Target, bacterial thioredoxin: MASEKIQNLDNDSFDATVTEASTPVLVDFWAPWCGPCKAIAPILEELAGELDGKVSICKVDVDSNSELAGKFNIRAIPTILIFKGGEVVDQVVGMTSKADLSSKLQAQL

Starting nanobody (VHH): QLQLVESGGGLVQAGGSMRLSCAASRNIINFTLGWHRQAPGKQRELVAKIYGTSTDYADSVKGRFTISRDNTKNTVYLQMNSLKVEDTAVYYCAALDLYTLLIYWGQGTQVTVSS

The two are predicted to dock like this:
């Protein structure tokens, strides 16, 4: 299942998955009560499959990870941050297309 | 730009009832509104949400809690009945602006259910 390729991160797992990664990491900050957040989930599943082994795609539930959301000043959802070498290298706030996200991820390869 | 202030929390015996209120600093018509809670040592979780007339609840509170809103008072409510010790938590009001996608949180109100 494509959903098994997407990691749900929390305060404890974030650094190991994102900061220490050797490949780019896309992190989707979302919440279960957020309708627009659900609309991008299929796009993320497709990208996780297509870019398997090249990038990691992860999600952070801001309801349960308020400190992590605060660390990155997440004030709107969905918000996507793209990390490389432990640093934020790109950001998308709100809805976006699969083509846009794919382009942004591939720019980091 | 939107402030949310919770009230109505406190101490209640198990089996009892309590109503929480969340006053918003401006109208809330175009928001999805929710109540969340965080019990000691646990992650914050969605309890109930409302958009228009549509409501949804966590399984753990279905049949016991009711979310409602009064747009003329810019207020959202959580009626909590048949309270259990497990409902002890800080309860937070939250709002998602469906136009800007900004989220807003209140500071929380403590609910303590004693056995």
């Amino acid at each position: 299942m494509a959903s098994e390729k997407i990691q749900n991160l929390d305060n404890d797992s974030f650094d190991a998955t994102v900061t220490e990664a050797s490949t780019p990491v896309l992190v989707d900050f979302w919440a279960p009560w957020c309708g627009p957040c659900k609309a991008i989930a299929p796009i993320l599943e497709e990208l996780a499959g297509e870019l398997d082994g090249k990038v990691s795609i992860c999600k952070v539930d801001v309801d349960s990870n308020s400190e992590l959301a605060g660390k990155f000043n997440i004030r709107a959802i969905p918000t996507i941050l793209i990390f490389k070498g432990g640093e934020v290298v790109d950001q998308v706030v709100g809805m976006t297309s699969k083509a846009d996200l794919s382009s942004k991820l591939q720019a980091q390869l | 730009q939107l402030q949310l202030v919770e009230s109505g929390g406190g101490l209640v015996q198990a089996g009892g009832s309590m109503r929480l209120s969340c006053a918003a600093s401006r109208n809330i018509i175009n928001f999805t509104l929710g109540w969340h809670r965080q019990a000691p040592g646990k992650q914050r979780e969605l309890v109930a949400k409302i958009y228009g007339t549509s409501t949804d609840y966590a399984d753990s509170v279905k049949g016991r809690f009711t979310i409602s809103r009064d747009n003329t008072k810019n207020t959202v409510y959580l009626q909590m009945n048949s309270l259990k010790v497990e409902d002890t938590a800080v309860y937070y009001c939250a709002a998602l602006d469906l136009y800007t996608l900004l989220i807003y949180w209140g500071q929380g109100t403590q609910v303590t259910v004693s056995s």

The site consisted mainly of thioredoxin loops around W33. This tryptophan lay against nanobody T32 (CDR1), H36 and L46 (framework), K49 (CDR2), and A94, L96 and I103 (CDR3). CDR3 residues 101 to 103 ran alongside target R75 to I77, while framework H36, Q43 and R44 met the target loop bearing D63 and S64. Numbering is sequential along each chain and follows no antibody scheme. All structures and binding effects were computed rather than measured, and may be mistaken.

## L102E

L102E, in CDR3, came out behind the starting design in the prediction. The leucine had rested against target R75 and A76, whereas the glutamate variant could not be placed reliably. A negative charge might seem a good partner for arginine, but the nonpolar contact probably mattered more.

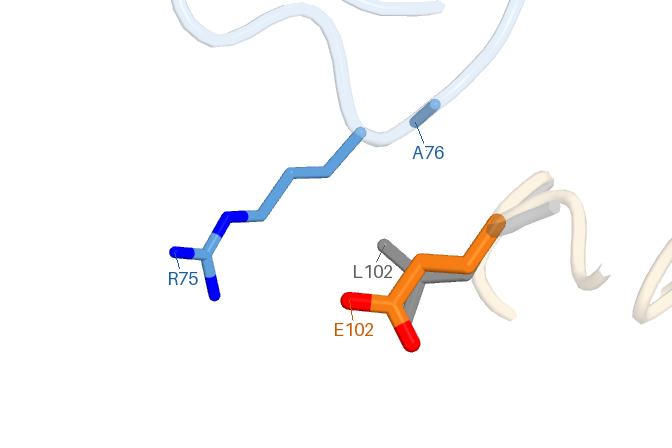
L102E beside target R75 and A76, with the old side chain in gray, the new one in orange and target residues in blue. The close-ups each come from a single predicted structure, whose polar contacts are dashed; only those that persist from model to model count as bonds in the text.

## Y99D

Predicted binding was reduced by the CDR3 mutation Y99D. The tyrosine had made no consistent contact with thioredoxin, and the variant had no dependable pose, so contacts did not explain the loss. An effect on the shape of the loop was one possibility.

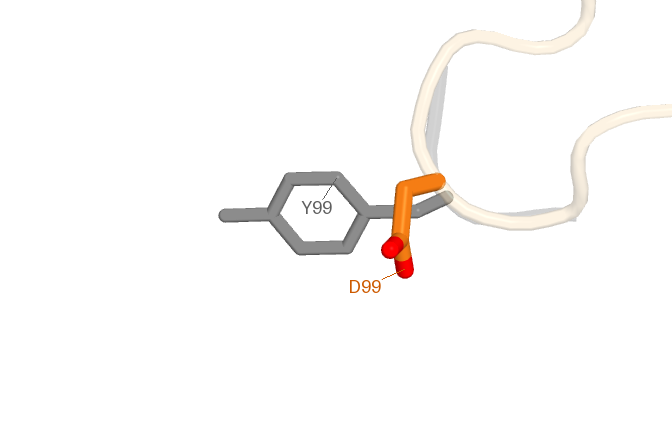
Y99D superimposed on the earlier pose, with no target residue near enough to draw.

## T32I

With T32I in CDR1, the nanobody fell behind the starting design in the prediction. Threonine had touched target W33, and the binding mode became uncertain without it. Isoleucine keeps the branched shape but adds bulk and lacks the hydroxyl, and either difference could have been responsible.

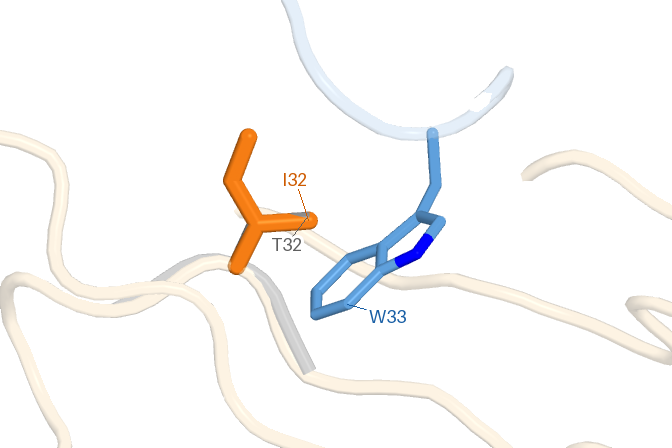
T32I laid onto the earlier pose, next to target W33.

## T32S

T32S also reduced predicted binding, and no reliable complex was obtained. Serine retains the hydroxyl of threonine but lacks its methyl group, which may have supplied part of the packing against target W33.

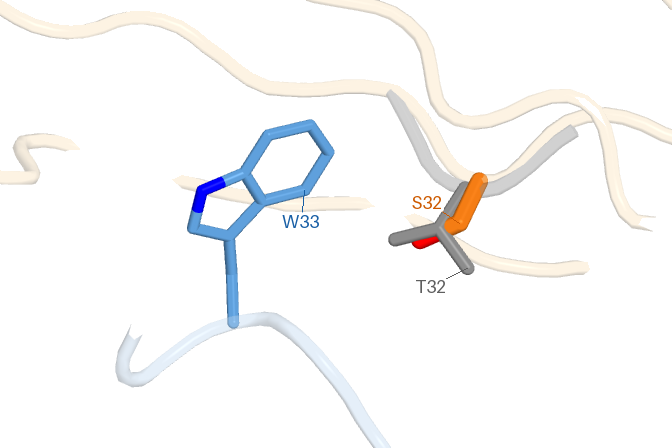
T32S and target W33, with the variant overlaid on the earlier pose.

## I103E

The CDR3 variant I103E came out far behind in the prediction. Isoleucine had packed against target W33 and I77, with its backbone hydrogen-bonded to that of R75. The variant had no well-defined pose, plausibly because a carboxylate is costly to remove from water and bury between hydrophobic side chains.

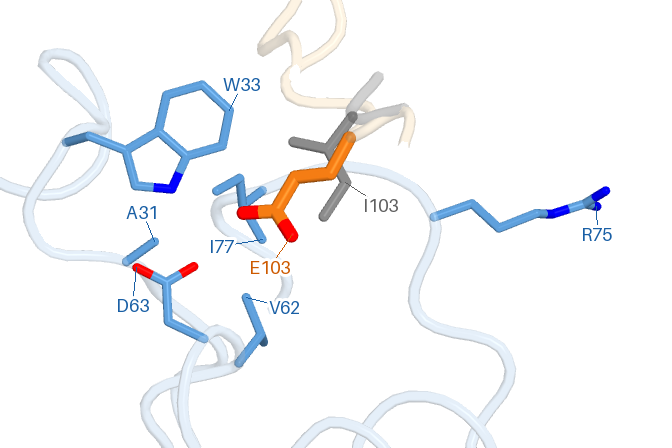
I103E placed on the earlier pose, among target A31, W33, V62, D63, R75 and I77.

## I103Y

Predicted binding was essentially unchanged by I103Y, and the starting design was kept. The pose shifted, however. Tyrosine lay against target W33, C34 and P36, and its backbone hydrogen bond went to I77 in place of R75.

Elsewhere, nanobody R44 exchanged a hydrogen bond to the backbone of target D63 for a salt bridge with that residue. Nanobody L101 and L102 gained contacts with target M95 and V93, respectively, while nanobody T32 and Q43 lost theirs with W33 and S64. These gains and losses apparently balanced out.

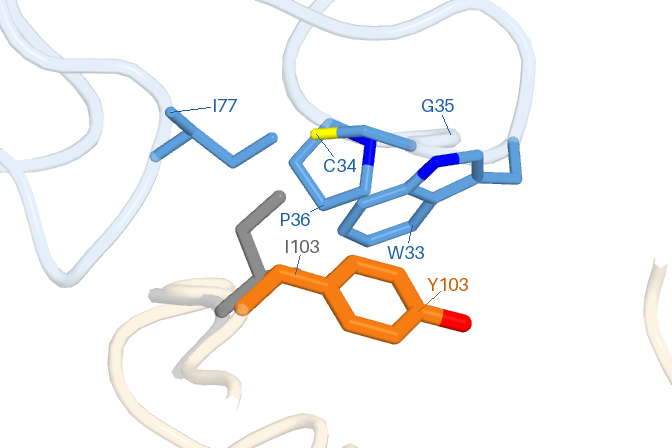
I103Y with target W33, C34, G35, P36 and I77, the old binder being laid onto the new pose.

## L102D

L102D greatly reduced predicted binding. The leucine contacts with target R75 and A76 gave way to a complex that could not be modelled with confidence. Aspartate has the charge of glutamate with even less nonpolar surface, which might account for the larger loss.

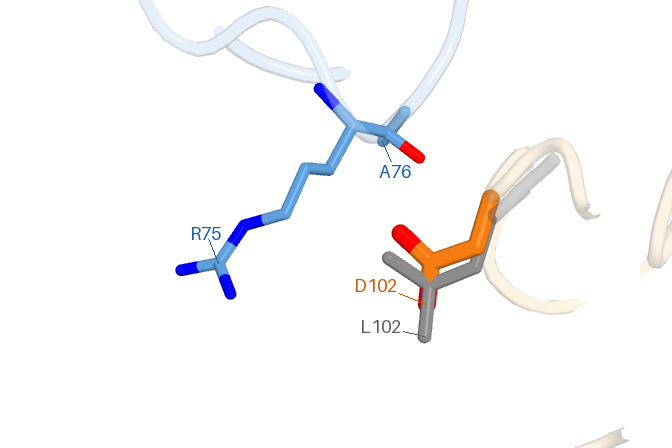
L102D overlaid on the earlier pose, beside target R75 and A76.

## L101G

The prediction put L101G, in CDR3, behind the starting design. Leucine had contacted target P36 and G94 and formed a main-chain hydrogen bond with I77. The placement of the glycine variant was unclear. Glycine can still form such a bond, so lost packing or added flexibility seemed the likelier cause.

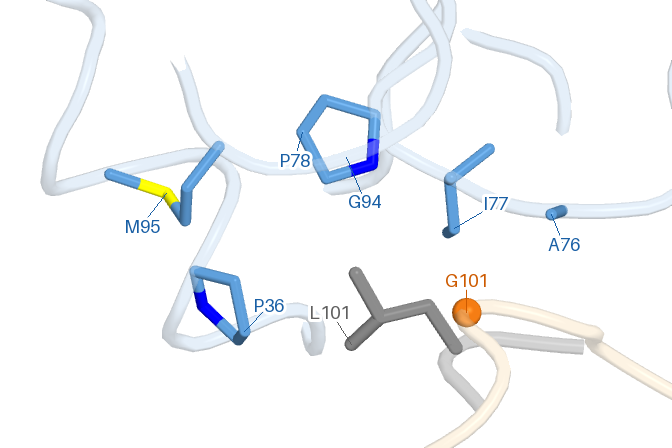
L101G on the earlier pose, with target P36, A76, I77, P78, G94 and M95.

## A95Y

Introducing A95Y near the start of CDR3 reduced predicted binding. Alanine had only grazed target W33, and the tyrosine variant gave no trustworthy pose. The large ring may have crowded its surroundings and disturbed neighboring A94 and L96, both of which packed against that tryptophan.

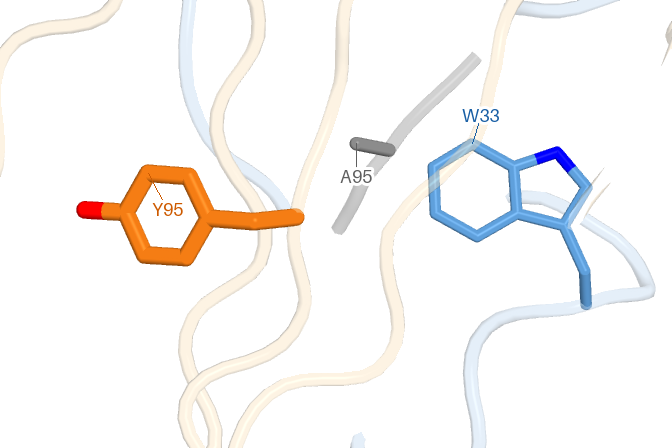
A95Y shown with target W33.

## L102R

L102R came out behind in the prediction. The variant could not be positioned reliably, but the mutation would put a positive charge where leucine had met target R75 and A76. Repulsion from R75 was possible, although the losses with both acidic residues suggested that removing leucine was the shared problem.

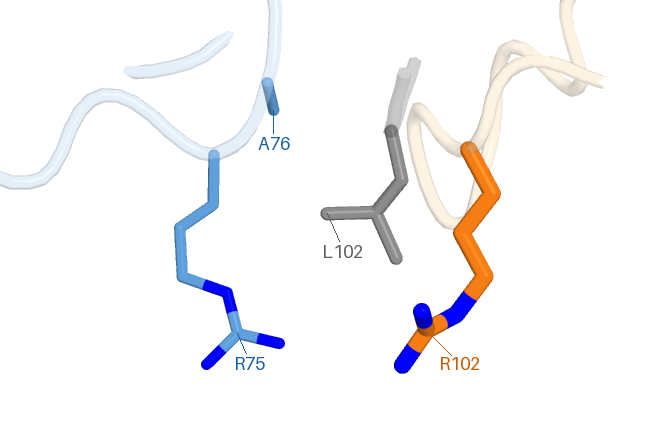
L102R next to target R75 and A76.

## L96F

Predicted binding was reduced when CDR3 carried L96F. Leucine had fitted against target W33 and C34, and no clear arrangement emerged with phenylalanine. Both residues are hydrophobic, so the larger, flat ring was probably a poorer match in shape.

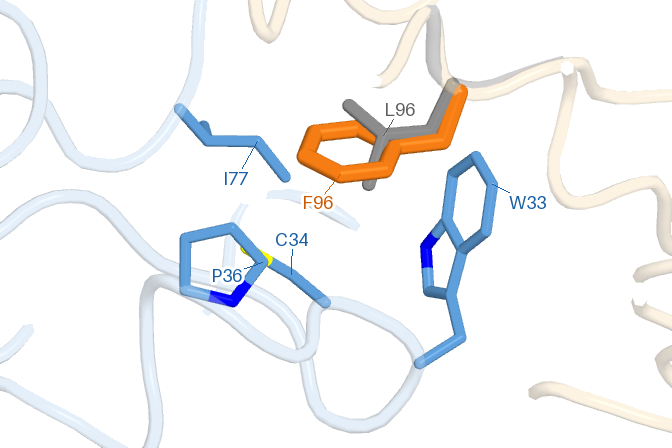
L96F superimposed on the earlier pose, near target W33, C34, P36 and I77.

## I103Q

I103Q finished behind the starting design in the prediction, with an uncertain binding mode. Glutamine would bring a polar amide to the place where isoleucine had met target W33 and I77. The loss was milder than with glutamate, consistent with a hydrophobic spot that tolerates charge even less than neutral polarity.

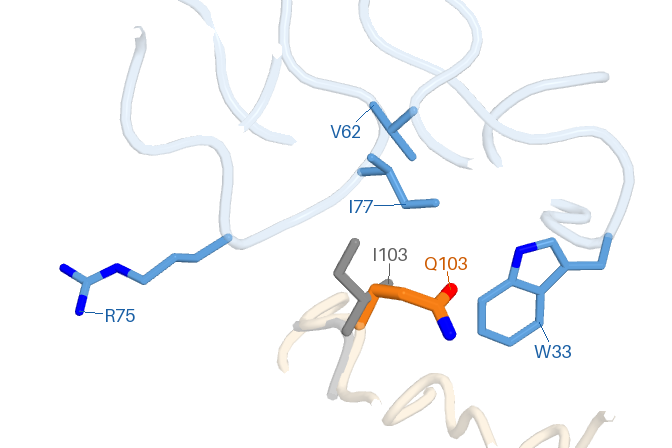
I103Q laid onto the earlier pose, with target W33, V62, R75 and I77.

## T32M

T32M reduced predicted binding and left the pose unresolved. A long, flexible side chain had replaced the short one touching target W33. Together with the isoleucine and serine variants, this suggested that the position suited the particular size and shape of threonine.

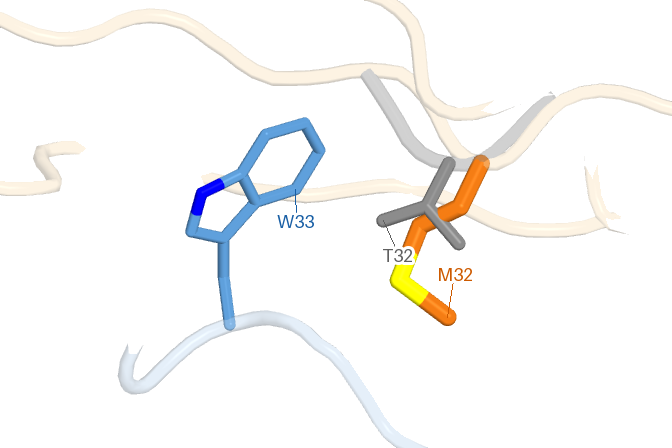
T32M alongside target W33.

## L102G

The L102G variant trailed the starting design in the prediction and yielded no dependable complex. Glycine removed the side chain that had lain on target R75 and A76 without adding a charge. This supported a role for leucine packing itself, though a looser backbone could also have contributed.

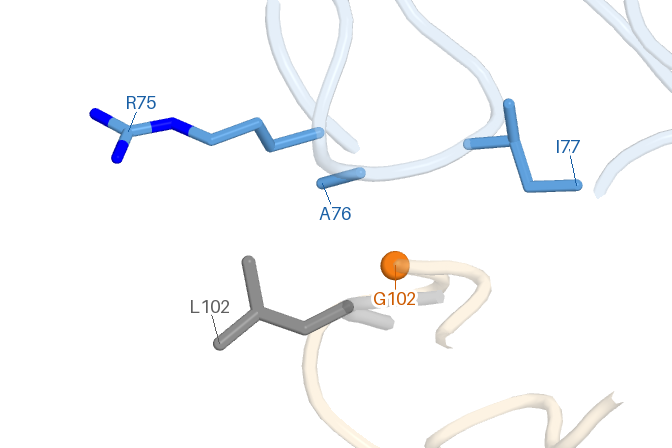
L102G placed on the earlier pose, beside target R75, A76 and I77.

## I103L

I103L came out ahead in the prediction and became the best design so far. Leucine preserved the contact with target W33 and the backbone hydrogen bond to R75. It no longer packed against target I77 in this model, but nanobody L96 now did. Leucine matches isoleucine in size and branches one carbon farther from the backbone, which may have let CDR3 settle more snugly on this hydrophobic patch.

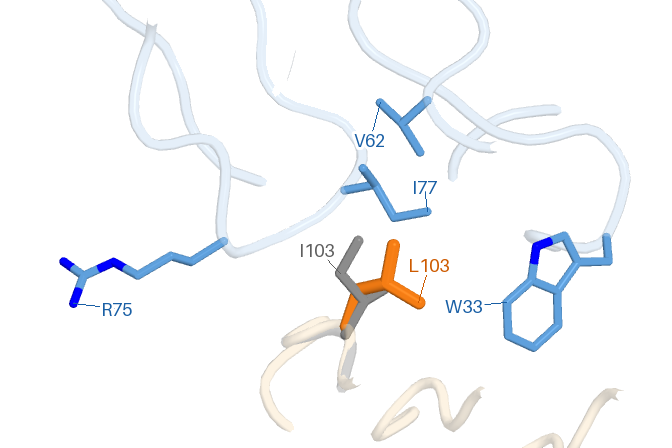
I103L among target W33, V62, R75 and I77.

## K49V

Adding the CDR2 mutation K49V to the I103L design greatly improved predicted binding, and both mutations were carried forward. Lysine had packed against target W33 while holding its positive charge close to target K38. Valine kept the tryptophan contact without the charge, so relief of repulsion was a likely explanation, perhaps helped by easier burial of a nonpolar side chain. Nanobody R44 also gained a hydrogen bond to the backbone of target V62.

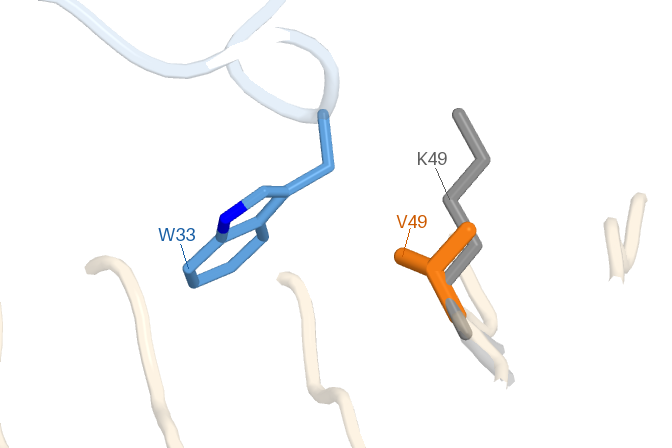
K49V next to target W33.

## A95D

A95D came out far behind the best design so far, the K49V/I103L double mutant, in the prediction. Alanine had made only marginal contact with target W33, and the aspartate variant could not be placed with confidence. As with tyrosine, the effect may have been indirect, with the base of CDR3 needing a small, uncharged residue here.

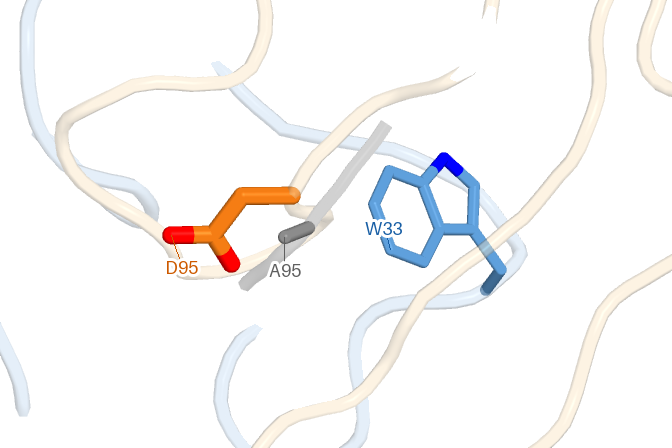
A95D overlaid on the earlier pose, with target W33.

## L103V

Predicted binding was sharply reduced by L103V relative to the double mutant. In that design, L103 touched both target W33 and I77 and shared a backbone hydrogen bond with R75, and valine retained all of these interactions. The losses appeared elsewhere: nanobody R44 no longer bonded to the backbone of target V62, and nanobody L96 parted from target I77. The shorter side chain may have filled the space less fully and altered how the rest of the interface was seated.

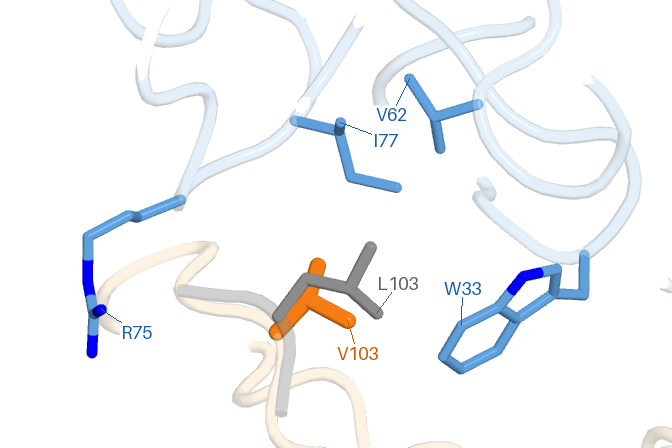
L103V with target W33, V62, R75 and I77.

## Final design and target preferences

The best design overall carried K49V and I103L. It came out far ahead of the start in the prediction, and its interface was modelled with moderate confidence.

Final nanobody: QLQLVESGGGLVQAGGSMRLSCAASRNIINFTLGWHRQAPGKQRELVAVIYGTSTDYADSVKGRFTISRDNTKNTVYLQMNSLKVEDTAVYYCAALDLYTLLLYWGQGTQVTVSS

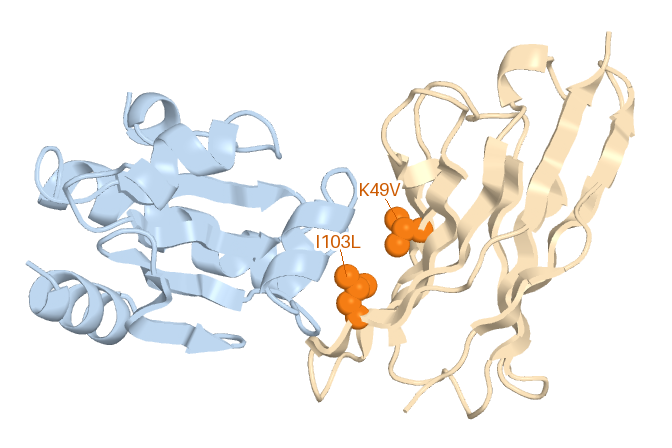
The whole final complex, with thioredoxin in pale blue, the nanobody in pale orange and the side chains changed by K49V and I103L as orange spheres.

The predictions favored a close-fitting, largely nonpolar surface around target W33, with threonine at nanobody position 32, valine at 49 and leucine at 96 and 103. They also favored leucines at 101 and 102, in the CDR3 segment whose backbone paired with target I77 and R75. Nanobody L46 and A94 added packing on W33, H36 hydrogen-bonded to target W33 and D63, Q43 touched S64, and R44 bonded to the backbone of V62 and D63, although none of these nanobody positions was varied.

The features to avoid in the binder, as predicted, were a positive charge near target K38, charged residues at 102, glutamate or glutamine at 103, glycine at 101 or 102, bulk or charge at 95, and aspartate in place of Y99. Hydrophobicity alone was not enough: larger side chains at 32 and 96 and a smaller one at 103 all reduced predicted binding. Around W33, the predictions favored side chains matched to the site in both size and shape.